# Designing a minibinder against an archaeal ribosomal protein S18 alanine acetyltransferase

Our target was an archaeal ribosomal protein S18 alanine acetyltransferase, with this sequence: MRCIAEPASATRERTGDGTPRSSATLRGFRVSDVPYIVPIVADALREHYDPALYPSLSANWPEGFLVATDPSDVPIAFLLGVHQVEGEGRVLMFAVDRDHRDLGLGTLLMNEFLAHCREKQLRRVTLEVRVSNATAIRFYARFRFSVVDLLRGYYSDGENGYQMARDVG

The starting minibinder had this sequence: MEREEIVEKLIEELEKFMKNASKTYKKKKEKGKLSEKQEKLFKEFKEKGEELIKLIRKAKNLHETHILFYAFIGQYFSEMGKF

Modelled complex:
């Protein structure tokens, strides 16, 4: 389970509009977030990237890199969106800290990201996900993403990826 | 889509980006709107882009190559977009 921390809905209390009950604050990425993001990526995505990459990934479209923080302004989840050449958005990384899953942070981040996509006038959003990650696939399907391609051998261990996409409207 | 097609499409996107950046650079240079520092930065950008193409052709982890591609784009805007 790499990108999504949504439990089976029967075990969660929600607001009357379905909004997750969370004290998290959403904001844009800041360079000081990197030391907190690196461990989340390591745990949730099992990847280790050069920390200097994160500011570079934000620079083209800062509004696409969203961070959820606890009451002490410590990052506990993030969605790293980028802008593709043809005016399409892409969710490049999306992860929630292990200790803060099942709080609806993924839903909060995705909703805000899609709002920023509309403000940017993007036409479409894509992402890639391991074919074995059923939980993430179900989460993305709830946000109206659908599988549009099979990416053979996309991941380093030879696992295939699904490319999923949705229109922005 | 097979791995080879995924690689080819990413390289095509990178080459397209570099061609567009070169056109913007040339226009600003012809109008005298670039400092010597900015010209040096653009030369380094082109060299990094050429190196990235080579890395993408050899890569085992295609997801990582896409991350590196978008970081390269971001570095361009950070360094050249402030001109």

The structures here were modeled rather than measured, so every effect on binding is a prediction.

## 1. Design I67G

We began with I67G, in the binder's third helix, and predicted affinity fell sharply. Isoleucine had nestled among the target's Y49, L57, L92 and M93, whereas glycine only grazed L92. The substitution probably left a hydrophobic pocket empty, and glycine also tends to destabilize helices. The starting sequence remained the current lead.

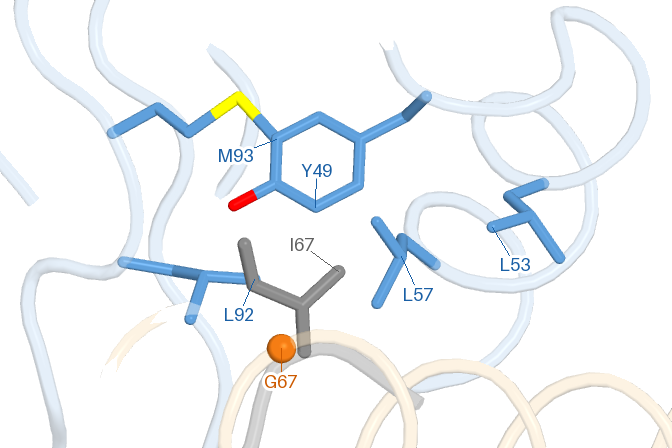
I67G is shown with target Y49, L53, L57, L92 and M93, with the old side chain in gray, the new one in orange and target residues in blue. Each close-up shows one of several predicted models, with close polar atoms joined by dashes; the text goes by what most predictions agree on, which may be fewer bonds.

## 2. Design M1I and E64R

With M1I at the binder's N-terminus and E64R in helix 3, predicted affinity was essentially unchanged. I1 kept the backbone hydrogen bonds to target L150 and R152, lost one to D149 and added packing against L151. R64 still touched target Y49, and gained a salt bridge to E47 and a hydrogen bond to the H48 backbone. New contacts brought no net benefit, and neither substitution was kept.

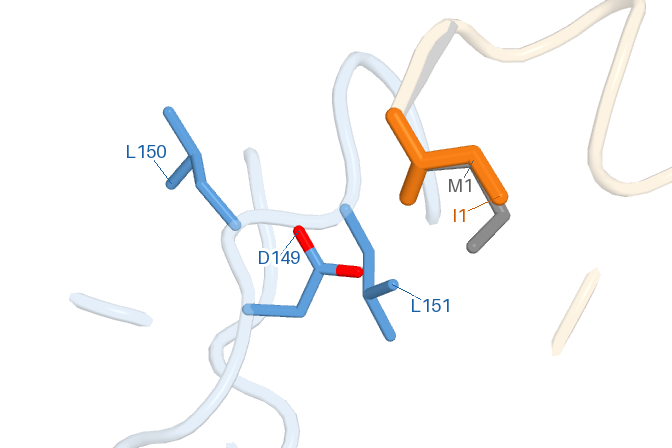
M1I is shown with target D149, L150 and L151.

## 3. Design Y70S

Y70S, in helix 3, was computed to be favorable. Tyrosine had lain against target V82, Q84, R90 and L92. Serine preserved the V82 contact and the hydrogen bond to Q84, and added a backbone hydrogen bond to N60. Meanwhile, binder H63 engaged target L92, and binder E13 reached target V85.

Why might a smaller residue help? Perhaps the ring had crowded this spot, and removing it let the binder settle. This design became the current lead.

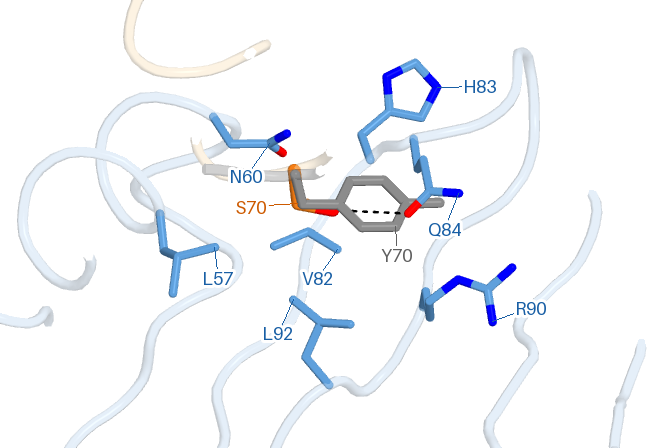
Y70S is shown with target residues including N60, V82, Q84, R90 and L92.

## 4. Design H63Q and I73M

Predicted affinity decreased when H63Q and I73M, both in helix 3, were added to the current lead. Histidine had packed against and hydrogen-bonded to target L92 and Y154. Glutamine touched C3, I4 and Y154 but made neither bond, while M73 rested on target Q84 as isoleucine had. The lost bonds may have mattered, but we could not separate the two substitutions, and both were dropped.

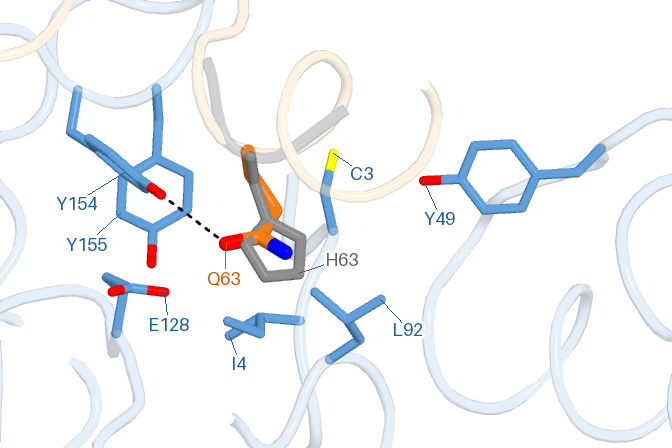
H63Q is shown with target residues including C3, I4, L92 and Y154.

## 5. Design A71V

A71V, also in helix 3, was computed to be unfavorable. Alanine had touched target L57, and valine extended to L53 and S56 as well. Its neighbors, however, gave up packing: binder I67 lost target L57, and binder L68 lost target L53. The branched side chain may have nudged the two helices apart, so alanine stayed.

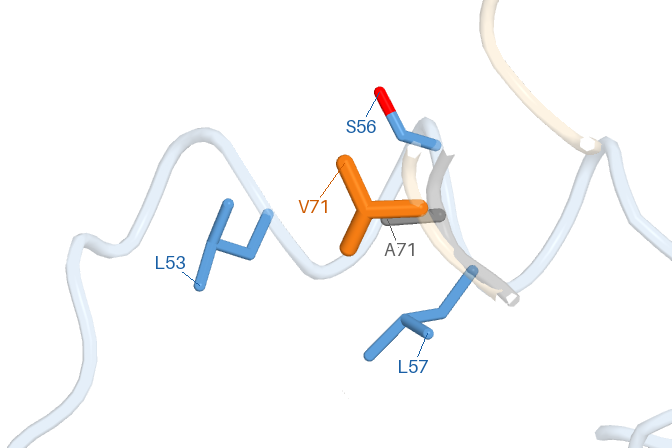
A71V is shown with target L53, S56 and L57.

## 6. Design A71Y

With A71Y at the same position, predicted affinity fell. Tyrosine traded the contact with target L57 for A52, L53 and S56. Farther away, binder I6 lost its packing on target Y154, and binder H63 left target L92 for other partners. Together with the valine result, this suggested little spare room at position 71. The current lead stood.

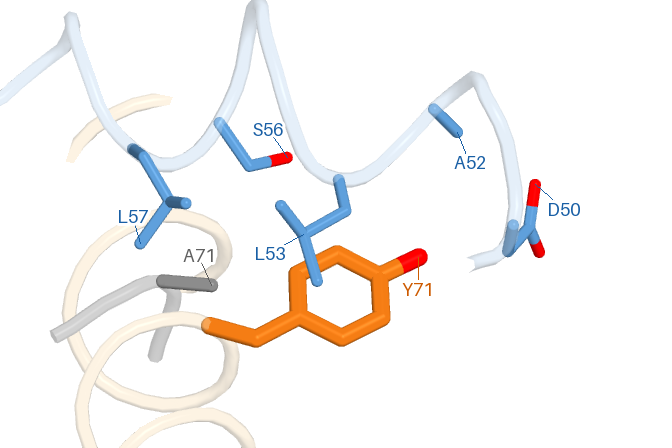
A71Y is shown with target residues including A52, L53, S56 and L57.

## 7. Design R3K and F69M

Combining R3K in helix 1 with F69M in helix 3 decreased predicted affinity. Arginine had hydrogen-bonded to the backbone of target G153, but lysine only brushed R152 and G153. Methionine likewise made scant contact with target Q84, where phenylalanine had packed. Keeping the charge at one site and the hydrophobicity at the other had not preserved the fit. Either substitution could have been responsible, and neither was retained.

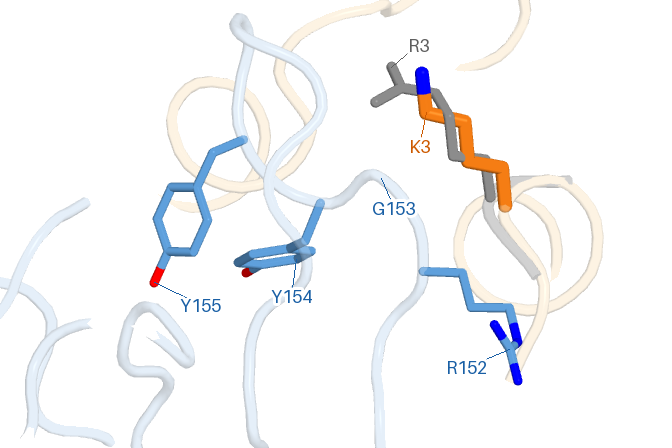
R3K is shown with target R152, G153, Y154 and Y155.

## 8. Design L68D

Predicted affinity fell steeply with L68D, in helix 3. Leucine had rested against target L53, while the aspartate variant yielded no reliable model of the complex. We therefore had no new contacts to inspect, but placing a short, charged side chain against a hydrophobic surface was plausibly costly. Leucine remained.

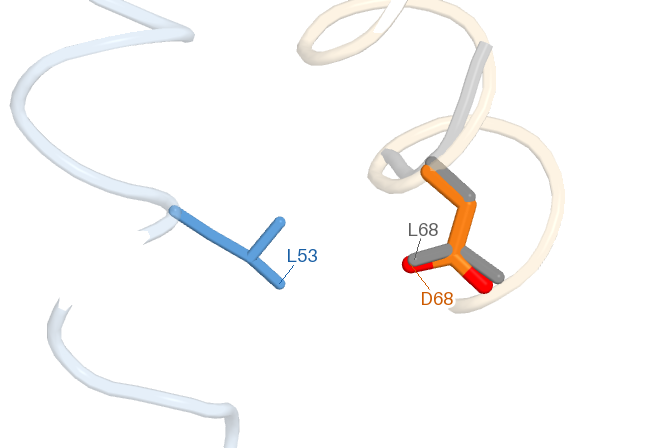
L68D, overlaid on the earlier design's pose, is shown with target L53.

## 9. Design I67K

I67K was computed to be strongly unfavorable. In the current lead, this helix 3 isoleucine contacted target Y49, L57 and L92; with lysine, the binder could not be placed with any certainty. Burying a charge there would probably carry a heavy desolvation cost. Like glycine, lysine pointed to a need for nonpolar bulk, and it was discarded.

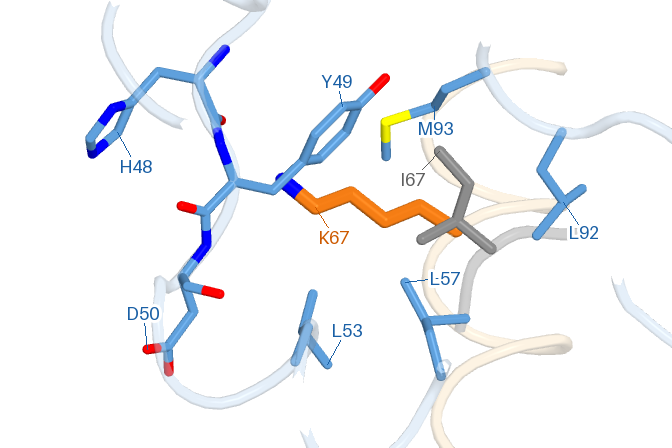
I67K, overlaid on the earlier design's pose, is shown with target residues including Y49, L57, L92 and M93.

## 10. Design E13V

E13V, in helix 1, left predicted affinity about level. Valine maintained the packing on target V85 but lost glutamate's hydrogen bond to Q84, while binder H66 gained a backbone hydrogen bond to that same target residue. Either the changes offset each other or the glutamate bond contributed little. We continued with E13.

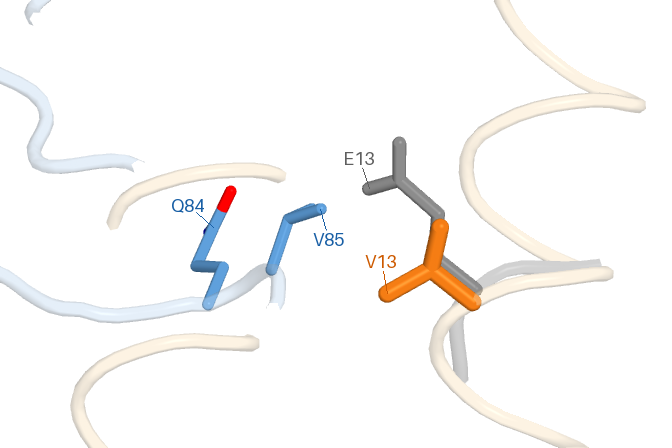
E13V is shown with target Q84 and V85.

## 11. Design K9R and N20R

Predicted affinity rose with K9R and N20R, both in helix 1. Position 9 had no persistent target contact before or after. Asparagine at position 20 had none either, and arginine only skimmed target E86. Elsewhere, binder H66 gained a backbone hydrogen bond to target Q84, but that had also appeared with E13V, without benefit.

The contacts did not explain this gain. Attraction to E86 or a steadier helix were possibilities, and neither substitution could be credited alone. Both joined Y70S in the current lead.

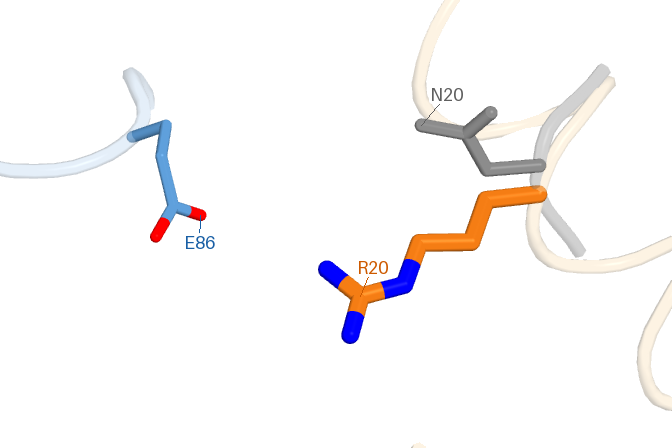
N20R is shown with target E86.

## 12. Design S70W

S70W, in helix 3, produced a large decrease in predicted affinity. Tryptophan spread across target N60, V82, H83, Q84 and L92, but lacked serine's hydrogen bonds to N60 and Q84. Binder H66 also lost its bonds to target Q84, and binder E13 left target V85. As with the original tyrosine, a bulky ring seemed to hinder the surrounding interface, so serine was kept.

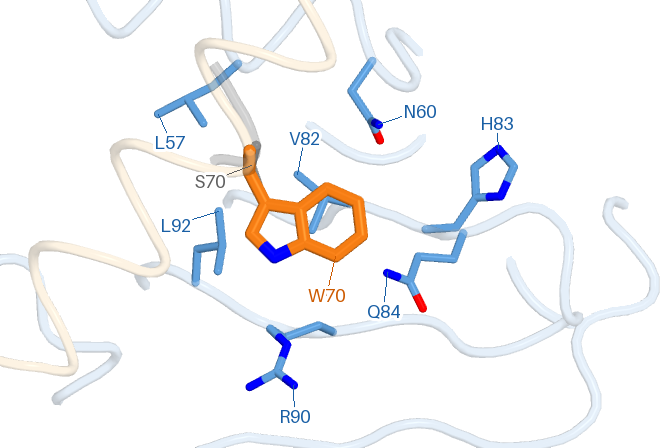
S70W is shown with target residues including N60, V82, H83, Q84 and L92.

## 13. Design H63K

Predicted affinity held roughly steady with H63K, in helix 3. Histidine in the current lead touched target M1, Y154 and Y155. Lysine retained only Y154 of these, but formed a salt bridge with target E47, which may have compensated. Histidine thus appeared replaceable, a reason for caution in blaming H63Q for the earlier paired result. The current lead was unchanged.

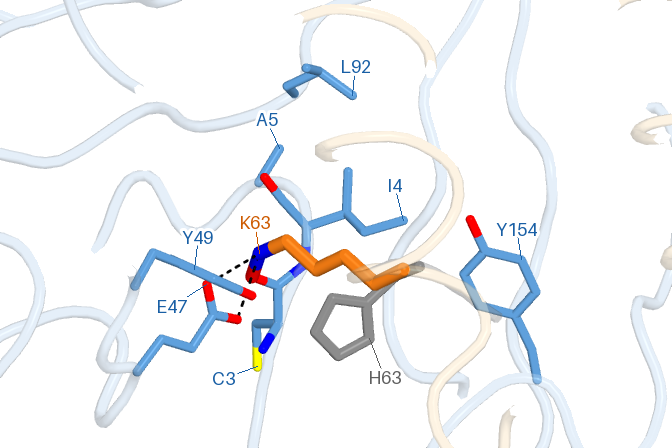
H63K is shown with target residues including E47 and Y154.

## 14. Design K60E and L62M

K60E, in the loop before helix 3, and L62M, at the start of that helix, were together computed to be about neutral. Lysine had only skirted target Y154, Y155 and S156, whereas glutamate packed on S156. M62 reproduced leucine's packing and backbone hydrogen bond with target Y154, although binder H66 lost its packing there. Preserving the main-chain bond may have helped the binder tolerate the pair, which was not carried forward.

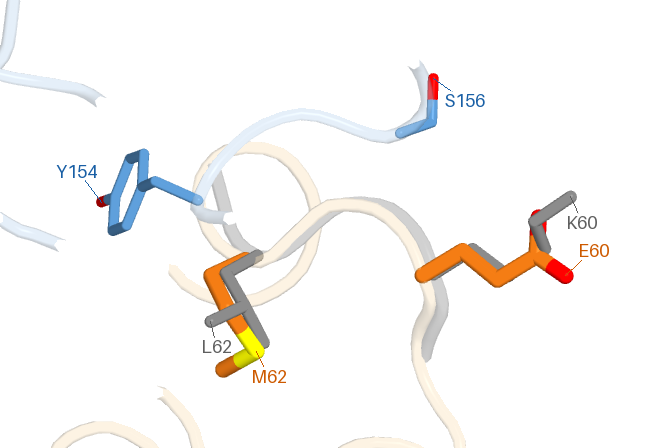
K60E and L62M are shown with target Y154 and S156.

## 15. Design G74Q

With G74Q, in helix 3, predicted affinity decreased markedly. Glycine had made only faint contact with target S56, A59 and N60. Glutamine packed on N60 and V82, and hydrogen-bonded to N60 and the H83 backbone. Yet binder H66 lost its bonds to target Q84, and binder E13 lost target V85, just as with S70W. The added bulk probably displaced the binder, and glycine was retained.

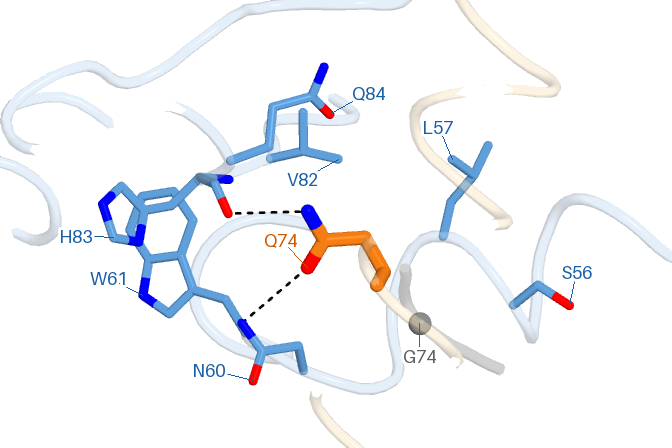
G74Q is shown with target residues including S56, N60, V82 and H83.

## 16. Design M1Y and R3F

M1Y at the N-terminus and R3F in helix 1 were computed to be unfavorable together. Y1 kept the backbone bonds to target L150 and R152 but lost the hydrogen bond to D149. F3 exchanged arginine's contacts with target G153 for a backbone bond to R152. Binder N61 also parted from target S156, L62 lost its backbone bond to target Y154, and H63 lost its packing there. The aromatic pair may have disturbed the fit along this target loop, though their separate effects were unresolved. Neither was kept.

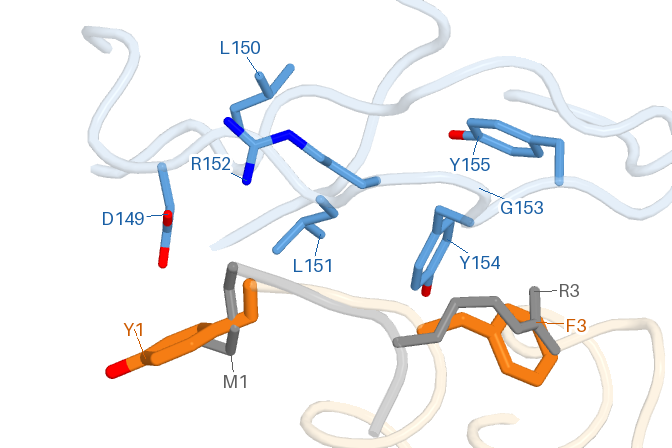
M1Y and R3F are shown with target residues including D149, L150, R152, G153 and Y154.

## What the predictions favored

The best design overall was design 11, carrying K9R, N20R and Y70S. Its predicted affinity was far higher than that of the start, and its interface was modeled with confidence.

Its sequence was: MEREEIVERLIEELEKFMKRASKTYKKKKEKGKLSEKQEKLFKEFKEKGEELIKLIRKAKNLHETHILFSAFIGQYFSEMGKF

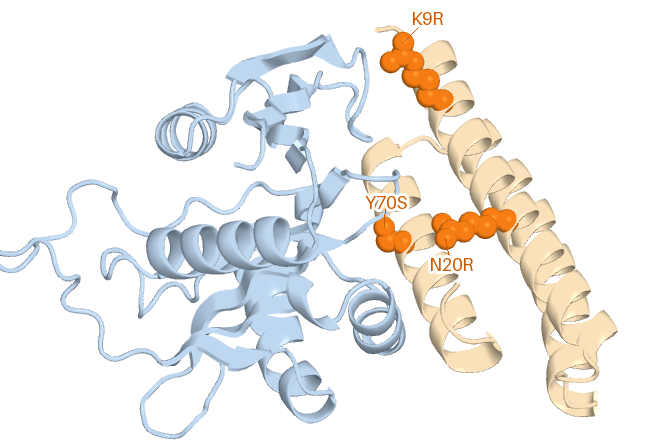
The whole final complex is shown with the target in pale blue, the binder in pale orange and side chains that differ from the start as orange spheres.

The predictions favored a hydrophobic anchor on binder helix 3, with I67 among target Y49, L57, L92 and M93, and L68 against target L53. Beside it, they favored small residues: S70 bonding to target N60 and Q84, A71 against target L57, and glycine at position 74. Binder H66, bonded to target Q84 and Y154, completed this face, although it was never substituted.

Along the target's D149 to S156 segment, the favored design kept backbone hydrogen bonds from binder M1 and L62, a salt bridge from binder E2 to target R152, and a bond from binder R3 to target G153. Both designs that replaced R3 lost predicted affinity, though each carried another substitution. Arginines at binder positions 9 and 20 were favored as a pair, for unclear reasons, while positions 13 and 63 tolerated valine and lysine, respectively.

Above all, the predictions argued against emptying the pocket around I67, placing charge at binder positions 67 or 68, and adding bulk at 70, 71 or 74, even when the larger side chain made new contacts of its own.